A lone tryptophan sits among tyrosines and aliphatic side chains in a largely helical site on the target, the allophycocyanin alpha-B chain of Porphyra purpurea.

Target sequence: MSLVSQIIINADDELRYPTIGELQSIQNYLITGSNRIRIATIIRDKEKEIIQKASKQIFQLHPEYIAPGGNAAGSRKRSLCLRDYGWYLRLITYGVLAGDKDSIETIGIIGVREMYNSLGVPIIGMLDAIQCLKEASLEMLGQDDAKIISPYFDYIIRGMS

The starting design is a minibinder of 63 residues: QETPSEKTFKKKKKKFLKYLKKKLKKLDKSGDKSEETKLKKRALKNQIKNLERGFFSFLIIFS

Modelled complex:
Amino acid sequence: MSLVSQIIINADDELRYPTIGELQSIQNYLITGSNRIRIATIIRDKEKEIIQKASKQIFQLHPEYIAPGGNAAGSRKRSLCLRDYGWYLRLITYGVLAGDKDSIETIGIIGVREMYNSLGVPIIGMLDAIQCLKEASLEMLGQDDAKIISPYFDYIIRGMS
Amino acid sequence: QETPSEKTFKKKKKKFLKYLKKKLKKLDKSGDKSEETKLKKRALKNQIKNLERGFFSFLIIFS
Repeated sequence: MSLVSQIIINADDELRYPTIGELQSIQNYLITGSNRIRIATIIRDKEKEIIQKASKQIFQLHPEYIAPGGNAAGSRKRSLCLRDYGWYLRLITYGVLAGDKDSIETIGIIGVREMYNSLGVPIIGMLDAIQCLKEASLEMLGQDDAKIISPYFDYIIRGMS
Repeated sequence: QETPSEKTFKKKKKKFLKYLKKKLKKLDKSGDKSEETKLKKRALKNQIKNLERGFFSFLIIFS
């Protein structure tokens, strides 16, 4: 759900108009609209470059994943890593476009910790993977655009911590 | 190609997928239309879809 829709629904639930602070949040979102479109365009166009770099970085940090006997030993499993990275990168980009972290919360955070715990999988690999994705993405962006997207990566990292 | 640990993980994944489907069915039967329940259903549907499509390869890799 977009930032604008959330503010309207919250105000209507209380039978009121948006507050000055809520209207300022909408204004800040609208003012940054061109940045958000540029971010989505760059990420779409450079997706393969970004996820390949993030994949290299996670395996540098966790060389045991790709060593003989590791679960990412072999090109097939490394290709599946790229698919997961692509999915998370697209989810982050949706958050940037919507000005909203609800999709990240609902799809990327809620139930993911339960799933890792139920399957006996350490969460640290996931945290490190999203940090690598953030770093690779920010390298493709200017400083103003990096400031806009960073809170969306940080939201998922904190939510998994 | 497939290690014994991968075989064990796949069995756990099938069990967890059945658990998620049962949980979603219970929420559907409740008839609860609150925003909290709508969010839980959406999360369950996405988890089930992604597990069936082979997403979440990170779970295997990070095991």

All structures here, and every gain, loss or lack of change, are estimated by computation rather than measured.

The binder's first helix runs past target E114, M115 and L119, and its second crosses I107, G111 and the tryptophan, W87. Its third sets binder F58, I61 and F62 against a surface that includes target Y65, C81 and M126. Each design is made from the best so far, called the template.

The first design combines F55R, in the loop before helix 3, with F56K. Binder F55 rests on target R83, while F56 touches W87 and M115 and hydrogen-bonds through its backbone to D84. The modelled interface deteriorates. The binder can no longer be placed reliably, perhaps because the new positive charges suit neither target R83 nor the nonpolar surface nearby.

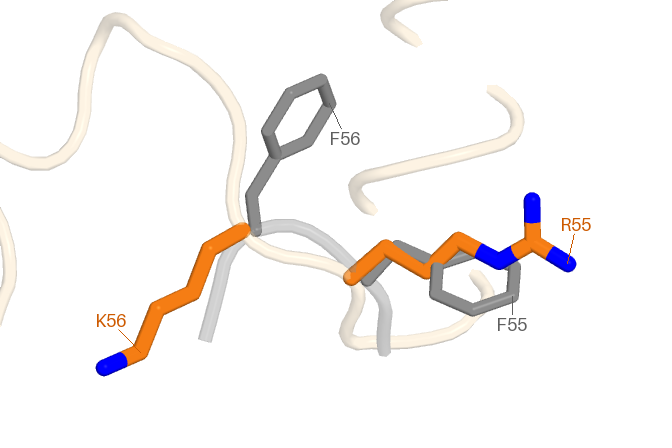
F55R and F56K, with the old binder laid onto the new pose: old side chains are gray, new ones orange, and target residues, blue elsewhere, are too distant to draw. Only one of the repeated predictions is pictured each time, with dashes for its possible hydrogen bonds; some don't hold up in repeat predictions, and the text doesn't count them.

I61V shortens a helix 3 side chain that meets target F59, Y65, A72 and C81. The modelled interface is essentially unchanged, and the template stays. Valine keeps all these partners except F59, suggesting that this contact is dispensable.

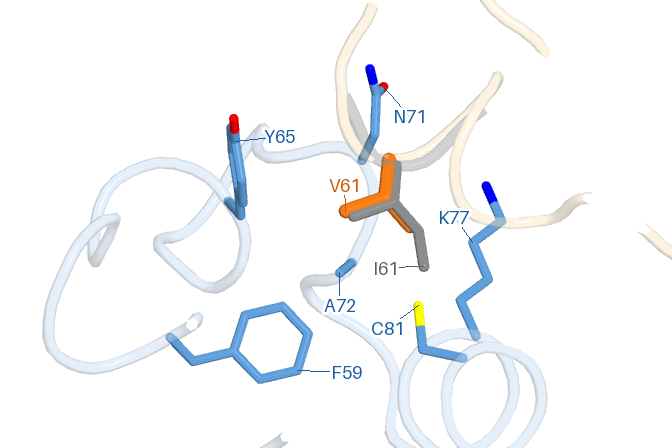
I61V among target F59, Y65, A72 and C81.

In helix 1, S5K and K13L replace residues that only graze target N71 and L119, respectively. The modelled interface improves greatly, and this design becomes the template. The new side chains also make little contact, but binder F9 now reaches target V121, and S57 and S63 gain hydrogen bonds. Leucine may help settle this lysine-rich helix, although the pair does not separate the two effects.

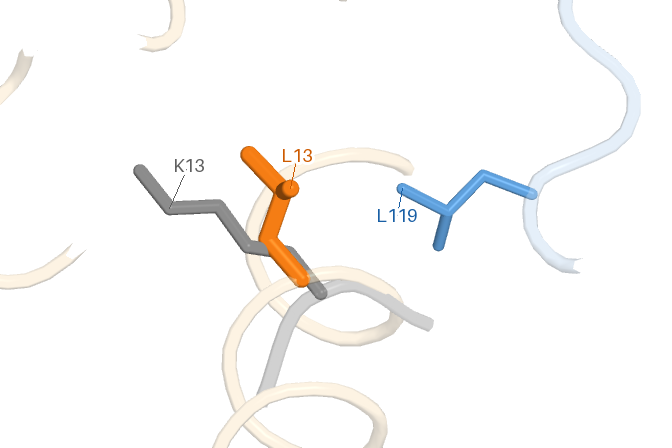
K13L beside target L119.

Next, L13Y enlarges the residue skimming target L119, and F62M removes a helix 3 ring lying against target I58, Y65, G125, M126 and A129. Together they are expected to hurt badly. No dependable pose emerges, so the cause could be tyrosine's polar bulk, the lost ring, or both.

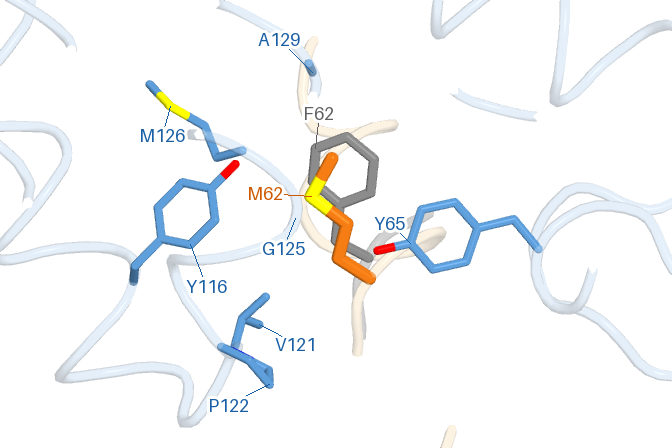
F62M with target Y65, G125, M126 and A129.

N46S trims a helix 2 residue touching target I107. The predicted effect is neutral. Serine still reaches I107, which may be enough in this setting.

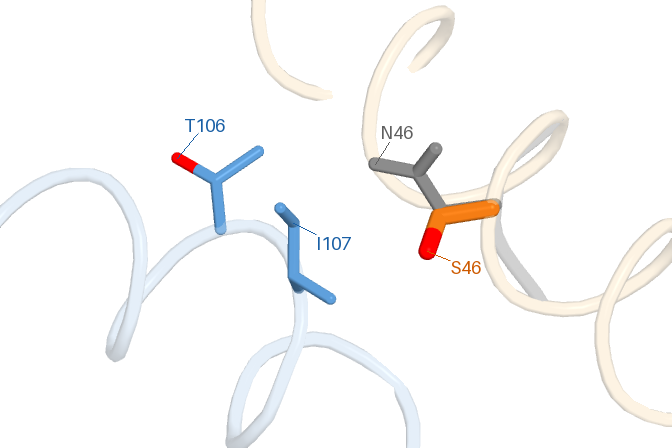
N46S beside target T106 and I107.

S57A and L59A put alanines into helix 3. Binder S57 touches target L80 and hydrogen-bonds to its backbone, while L59 contacts M115, Y116, L119 and V121. The modelled interface improves slightly, and both substitutions are carried forward. A57 still meets target L80 and keeps a backbone bond to D84, whereas A59 retains only Y116. Alanine's preference for helices may offset the lost contacts.

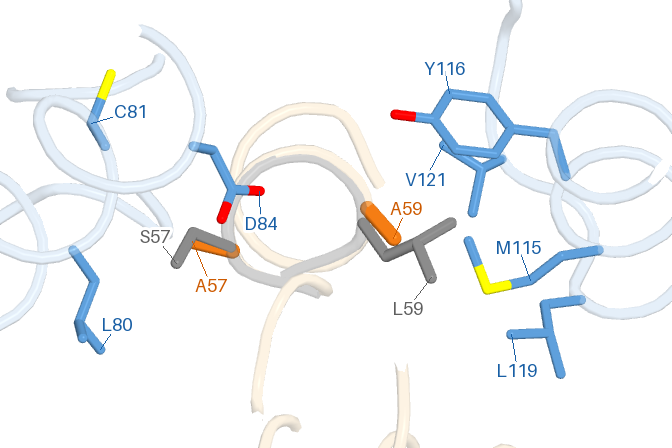
S57A and L59A with target L80, D84, M115, Y116, L119 and V121.

The next design pairs N50D, in helix 2 against target W87, with A57F, against target L80. It is expected neither to help nor to hurt. Aspartate stays on W87 and phenylalanine extends to target K77, but binder E6 loses its salt bridge to that lysine, so gains and losses may cancel.

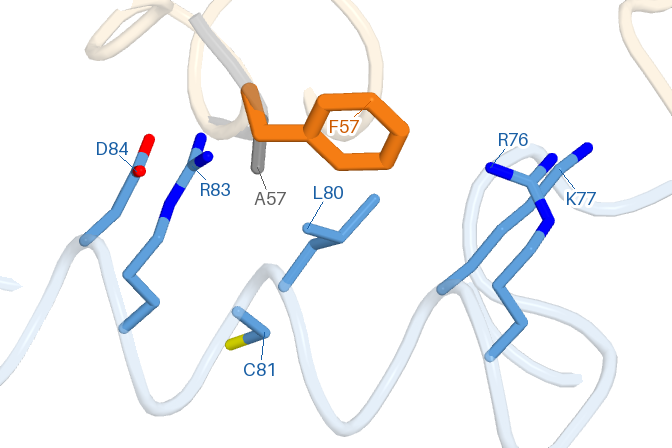
A57F near target K77, L80 and D84.

K40R changes a helix 2 residue with no lasting target contact. The modelled interface holds level, presumably because arginine keeps the charge and likewise finds no steady partner.

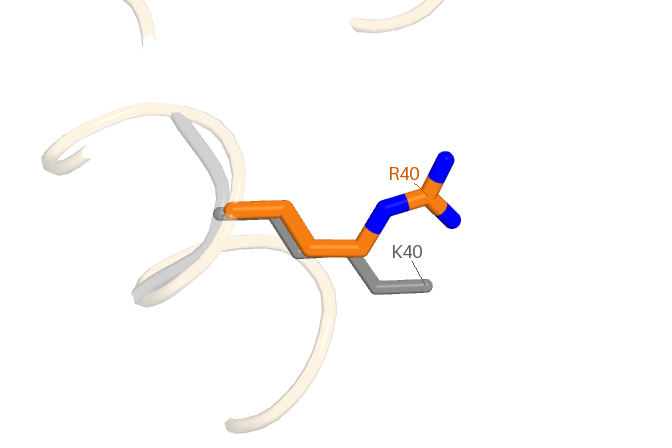
K40R, with no target residue near enough to draw.

L13K is then combined with N50D. In the current template, binder L13 leans on target M115, and N50 on W87. The modelled interface deteriorates sharply. D50 gains a hydrogen bond to W87, but K13 gives up M115, and binder F9 loses target L119 and V121. Since N50D was tolerated alongside A57F, the likelier cause is lysine disturbing this nonpolar cluster.

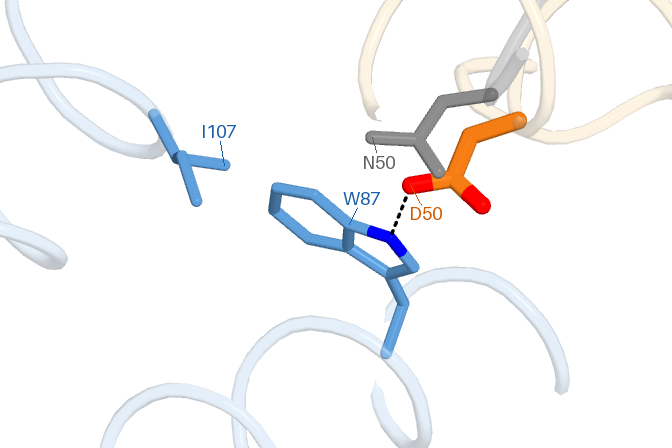
N50D beside target W87 and I107.

I61W and F62S redistribute bulk in helix 3, where I61 touches target Y65, A72 and C81, and F62 covers Y65, G125, M126 and A129. This exchange is expected to hurt. Tryptophan reaches target I58, F59 and Y85, but serine hardly engages its surroundings. Extra contact at position 61 apparently cannot replace the neighbouring ring.

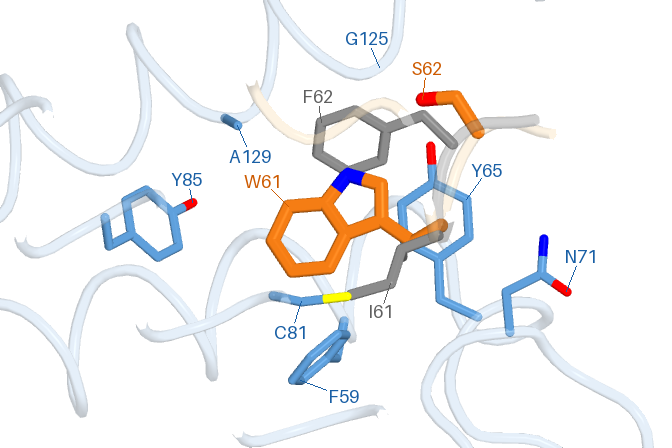
I61W and F62S among target F59, Y65, C81, Y85, G125 and A129.

N50A, made alone, removes the binder amide lying against target W87. It is expected to help slightly and joins the template. Alanine keeps that contact, and binder F55 gains one with target D84. A small, helix-favoring methyl group plausibly suits the indole ring better than a polar amide does.

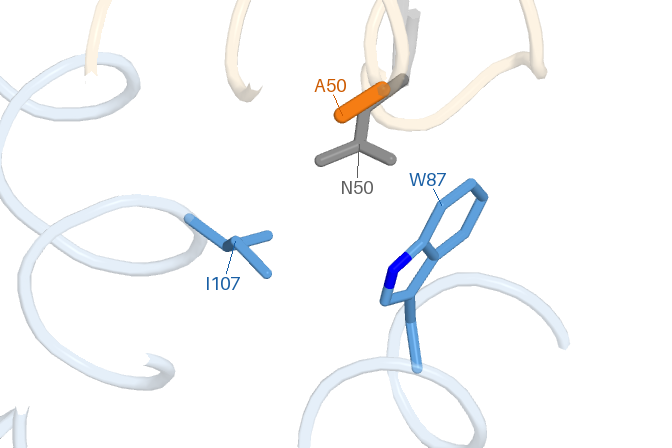
N50A beside target W87 and I107.

Q47I replaces a helix 2 glutamine that touches target G111 and hydrogen-bonds to its backbone. The modelled interface improves, so isoleucine is kept. It gives up the bond but covers both G111 and V112. Glycine leaves room on the target's helix, and a branched nonpolar side chain probably fills it well.

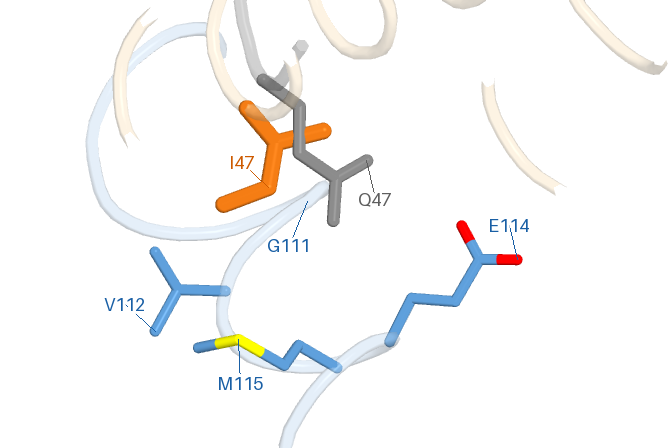
Q47I with target G111, V112, E114 and M115.

R53S and F56G flank the loop before helix 3. Binder R53 bonds through its backbone to target R83, and F56 by now only brushes D84. The modelled interface is little altered. S53 loses its hydrogen bond while G56 forms one to target D84, possibly an even trade.

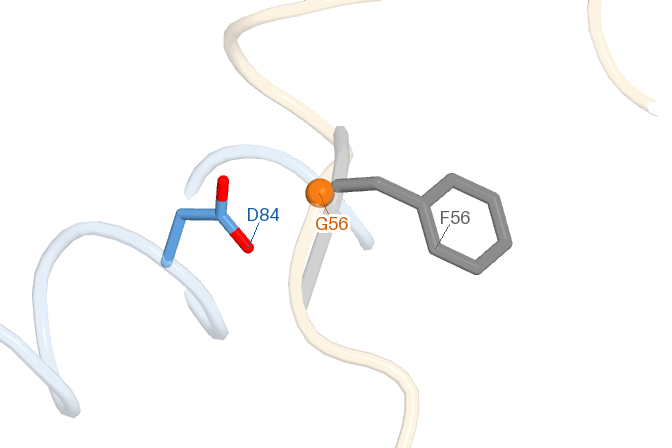
F56G beside target D84.

Another design joins R53S to N46S. Binder R53 has its backbone bond to target R83, while N46 now touches T106 and I107 and bonds to the T106 backbone. The pair is expected to hurt. S53 keeps its bond, but S46 retains only I107. Each substitution was tolerated earlier, so either their costs add up or asparagine matters more now that it reaches target T106.

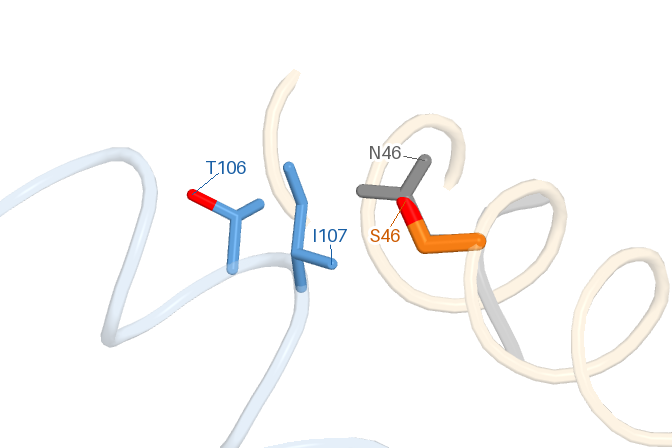
N46S with target T106 and I107.

K40R returns with I60D in helix 3. Binder K40 has no steady partner, and I60 makes a backbone hydrogen bond to target N71. No net change is predicted. R40 reaches target I110 and D60 adds a salt bridge to K77, but losses elsewhere, including the bond from binder N46 to target T106, may balance these gains.

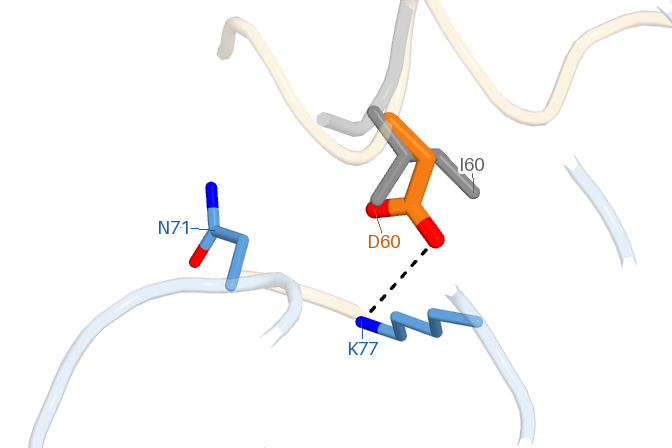
I60D near target N71 and K77.

K23R alters the helix 1 residue that forms a salt bridge with target E114. The modelled interface stays much as it was. Arginine preserves the bridge, so either positive side chain seems adequate.

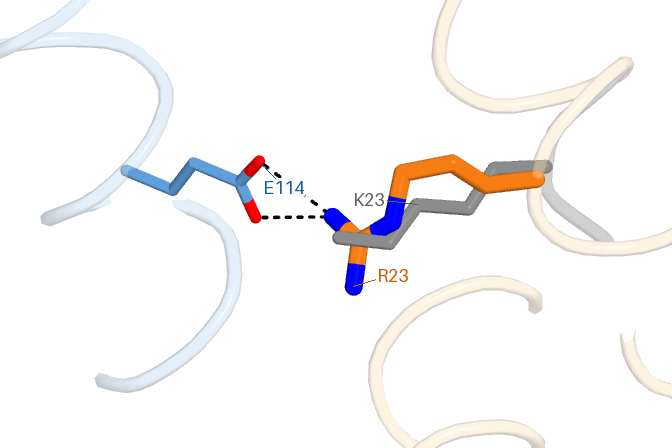
K23R beside target E114.

R53Q and I60D change residues whose backbones bond to target R83 and N71, respectively. Here the modelled interface deteriorates. Both bonds survive, and D60 again pairs with target K77. Comparison with the earlier I60D design casts suspicion on R53Q, but that design also carried K40R, and the contacts do not explain the difference.

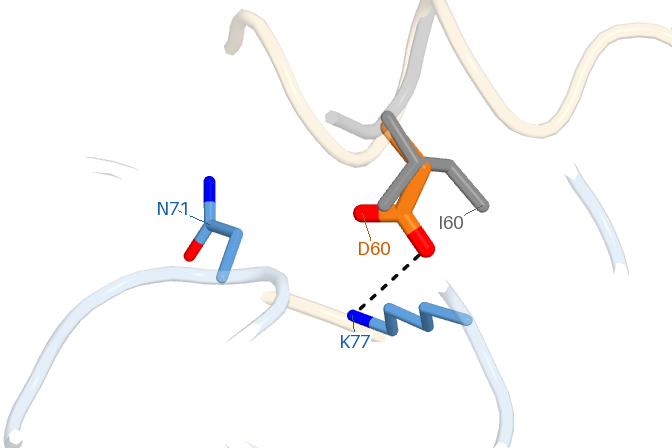
I60D with target N71 and K77.

N46F puts a ring where asparagine meets target T106 and I107, and A57S restores serine beside target L80. The combination is expected to make little difference. F46 reaches target W87 and L91 and keeps I107, while S57 matches alanine's contacts. Losing the T106 bond, and the contact of binder I47 with target V112, may cancel the added surface.

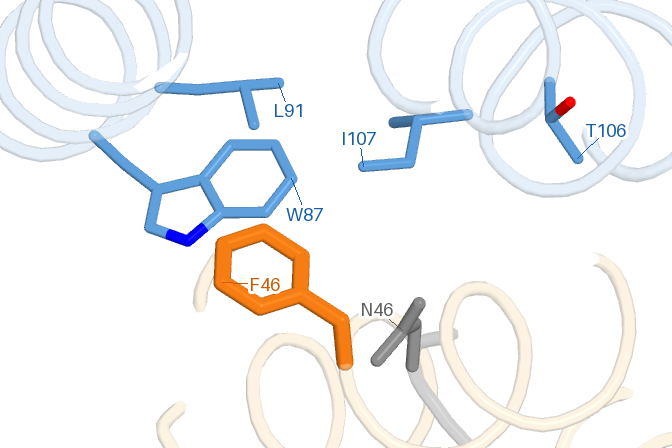
N46F among target W87, L91, T106 and I107.

K5S reverts the helix 1 residue at the fringe of target N71. The modelled interface neither improves nor deteriorates appreciably. Serine is just as peripheral, which suggests that K13L supplied most of the earlier joint gain.

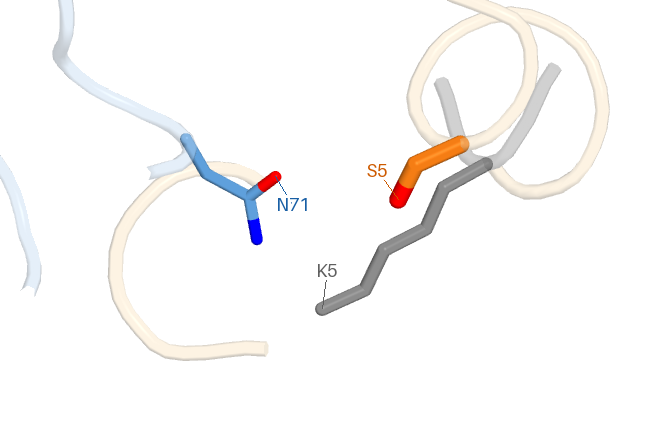
K5S near target N71.

The best design is therefore the template established by Q47I, which also carries S5K, K13L, N50A, S57A and L59A. Its interface is modelled with confidence and is greatly improved over the start.

Final sequence: QETPKEKTFKKKLKKFLKYLKKKLKKLDKSGDKSEETKLKKRALKNIIKALERGFFAFAIIFS

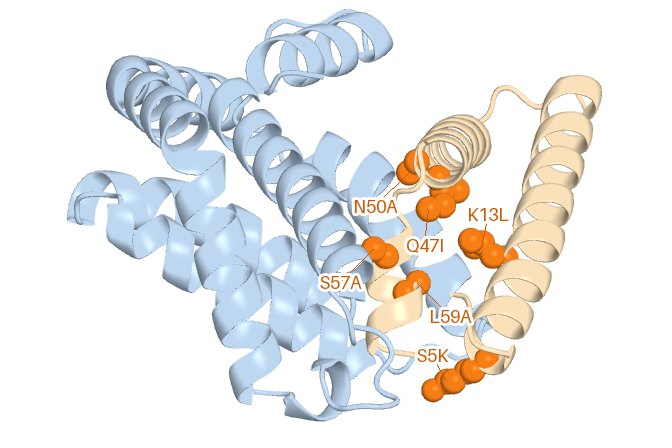
The final complex, with the target pale blue, the binder pale orange and side chains that differ from the start as orange spheres.

Against this target, the predictions favor a mostly nonpolar face. They prefer leucine at binder position 13, near target M115 and L119, isoleucine at 47 over G111 and V112, and, more mildly, alanine at 50 against W87. Alanines at binder 57 and 59 are slightly favored as a pair. Helix 3 carries much of the modelled interface through F58, an aliphatic residue at 61 and F62. F58 was never varied, and F62 was changed only alongside other substitutions, so their individual importance is inferred.

Around this face, the models retain backbone hydrogen bonds to target N71, R83 and D84, and a positive residue at binder 23 opposite target E114. They disfavor designs that put lysine or tyrosine at binder 13, remove the ring at 62, place positive charges at both 55 and 56, or replace R53 together with N46 or I60. An added salt bridge or a larger contact surface is not, by itself, enough to improve predicted binding.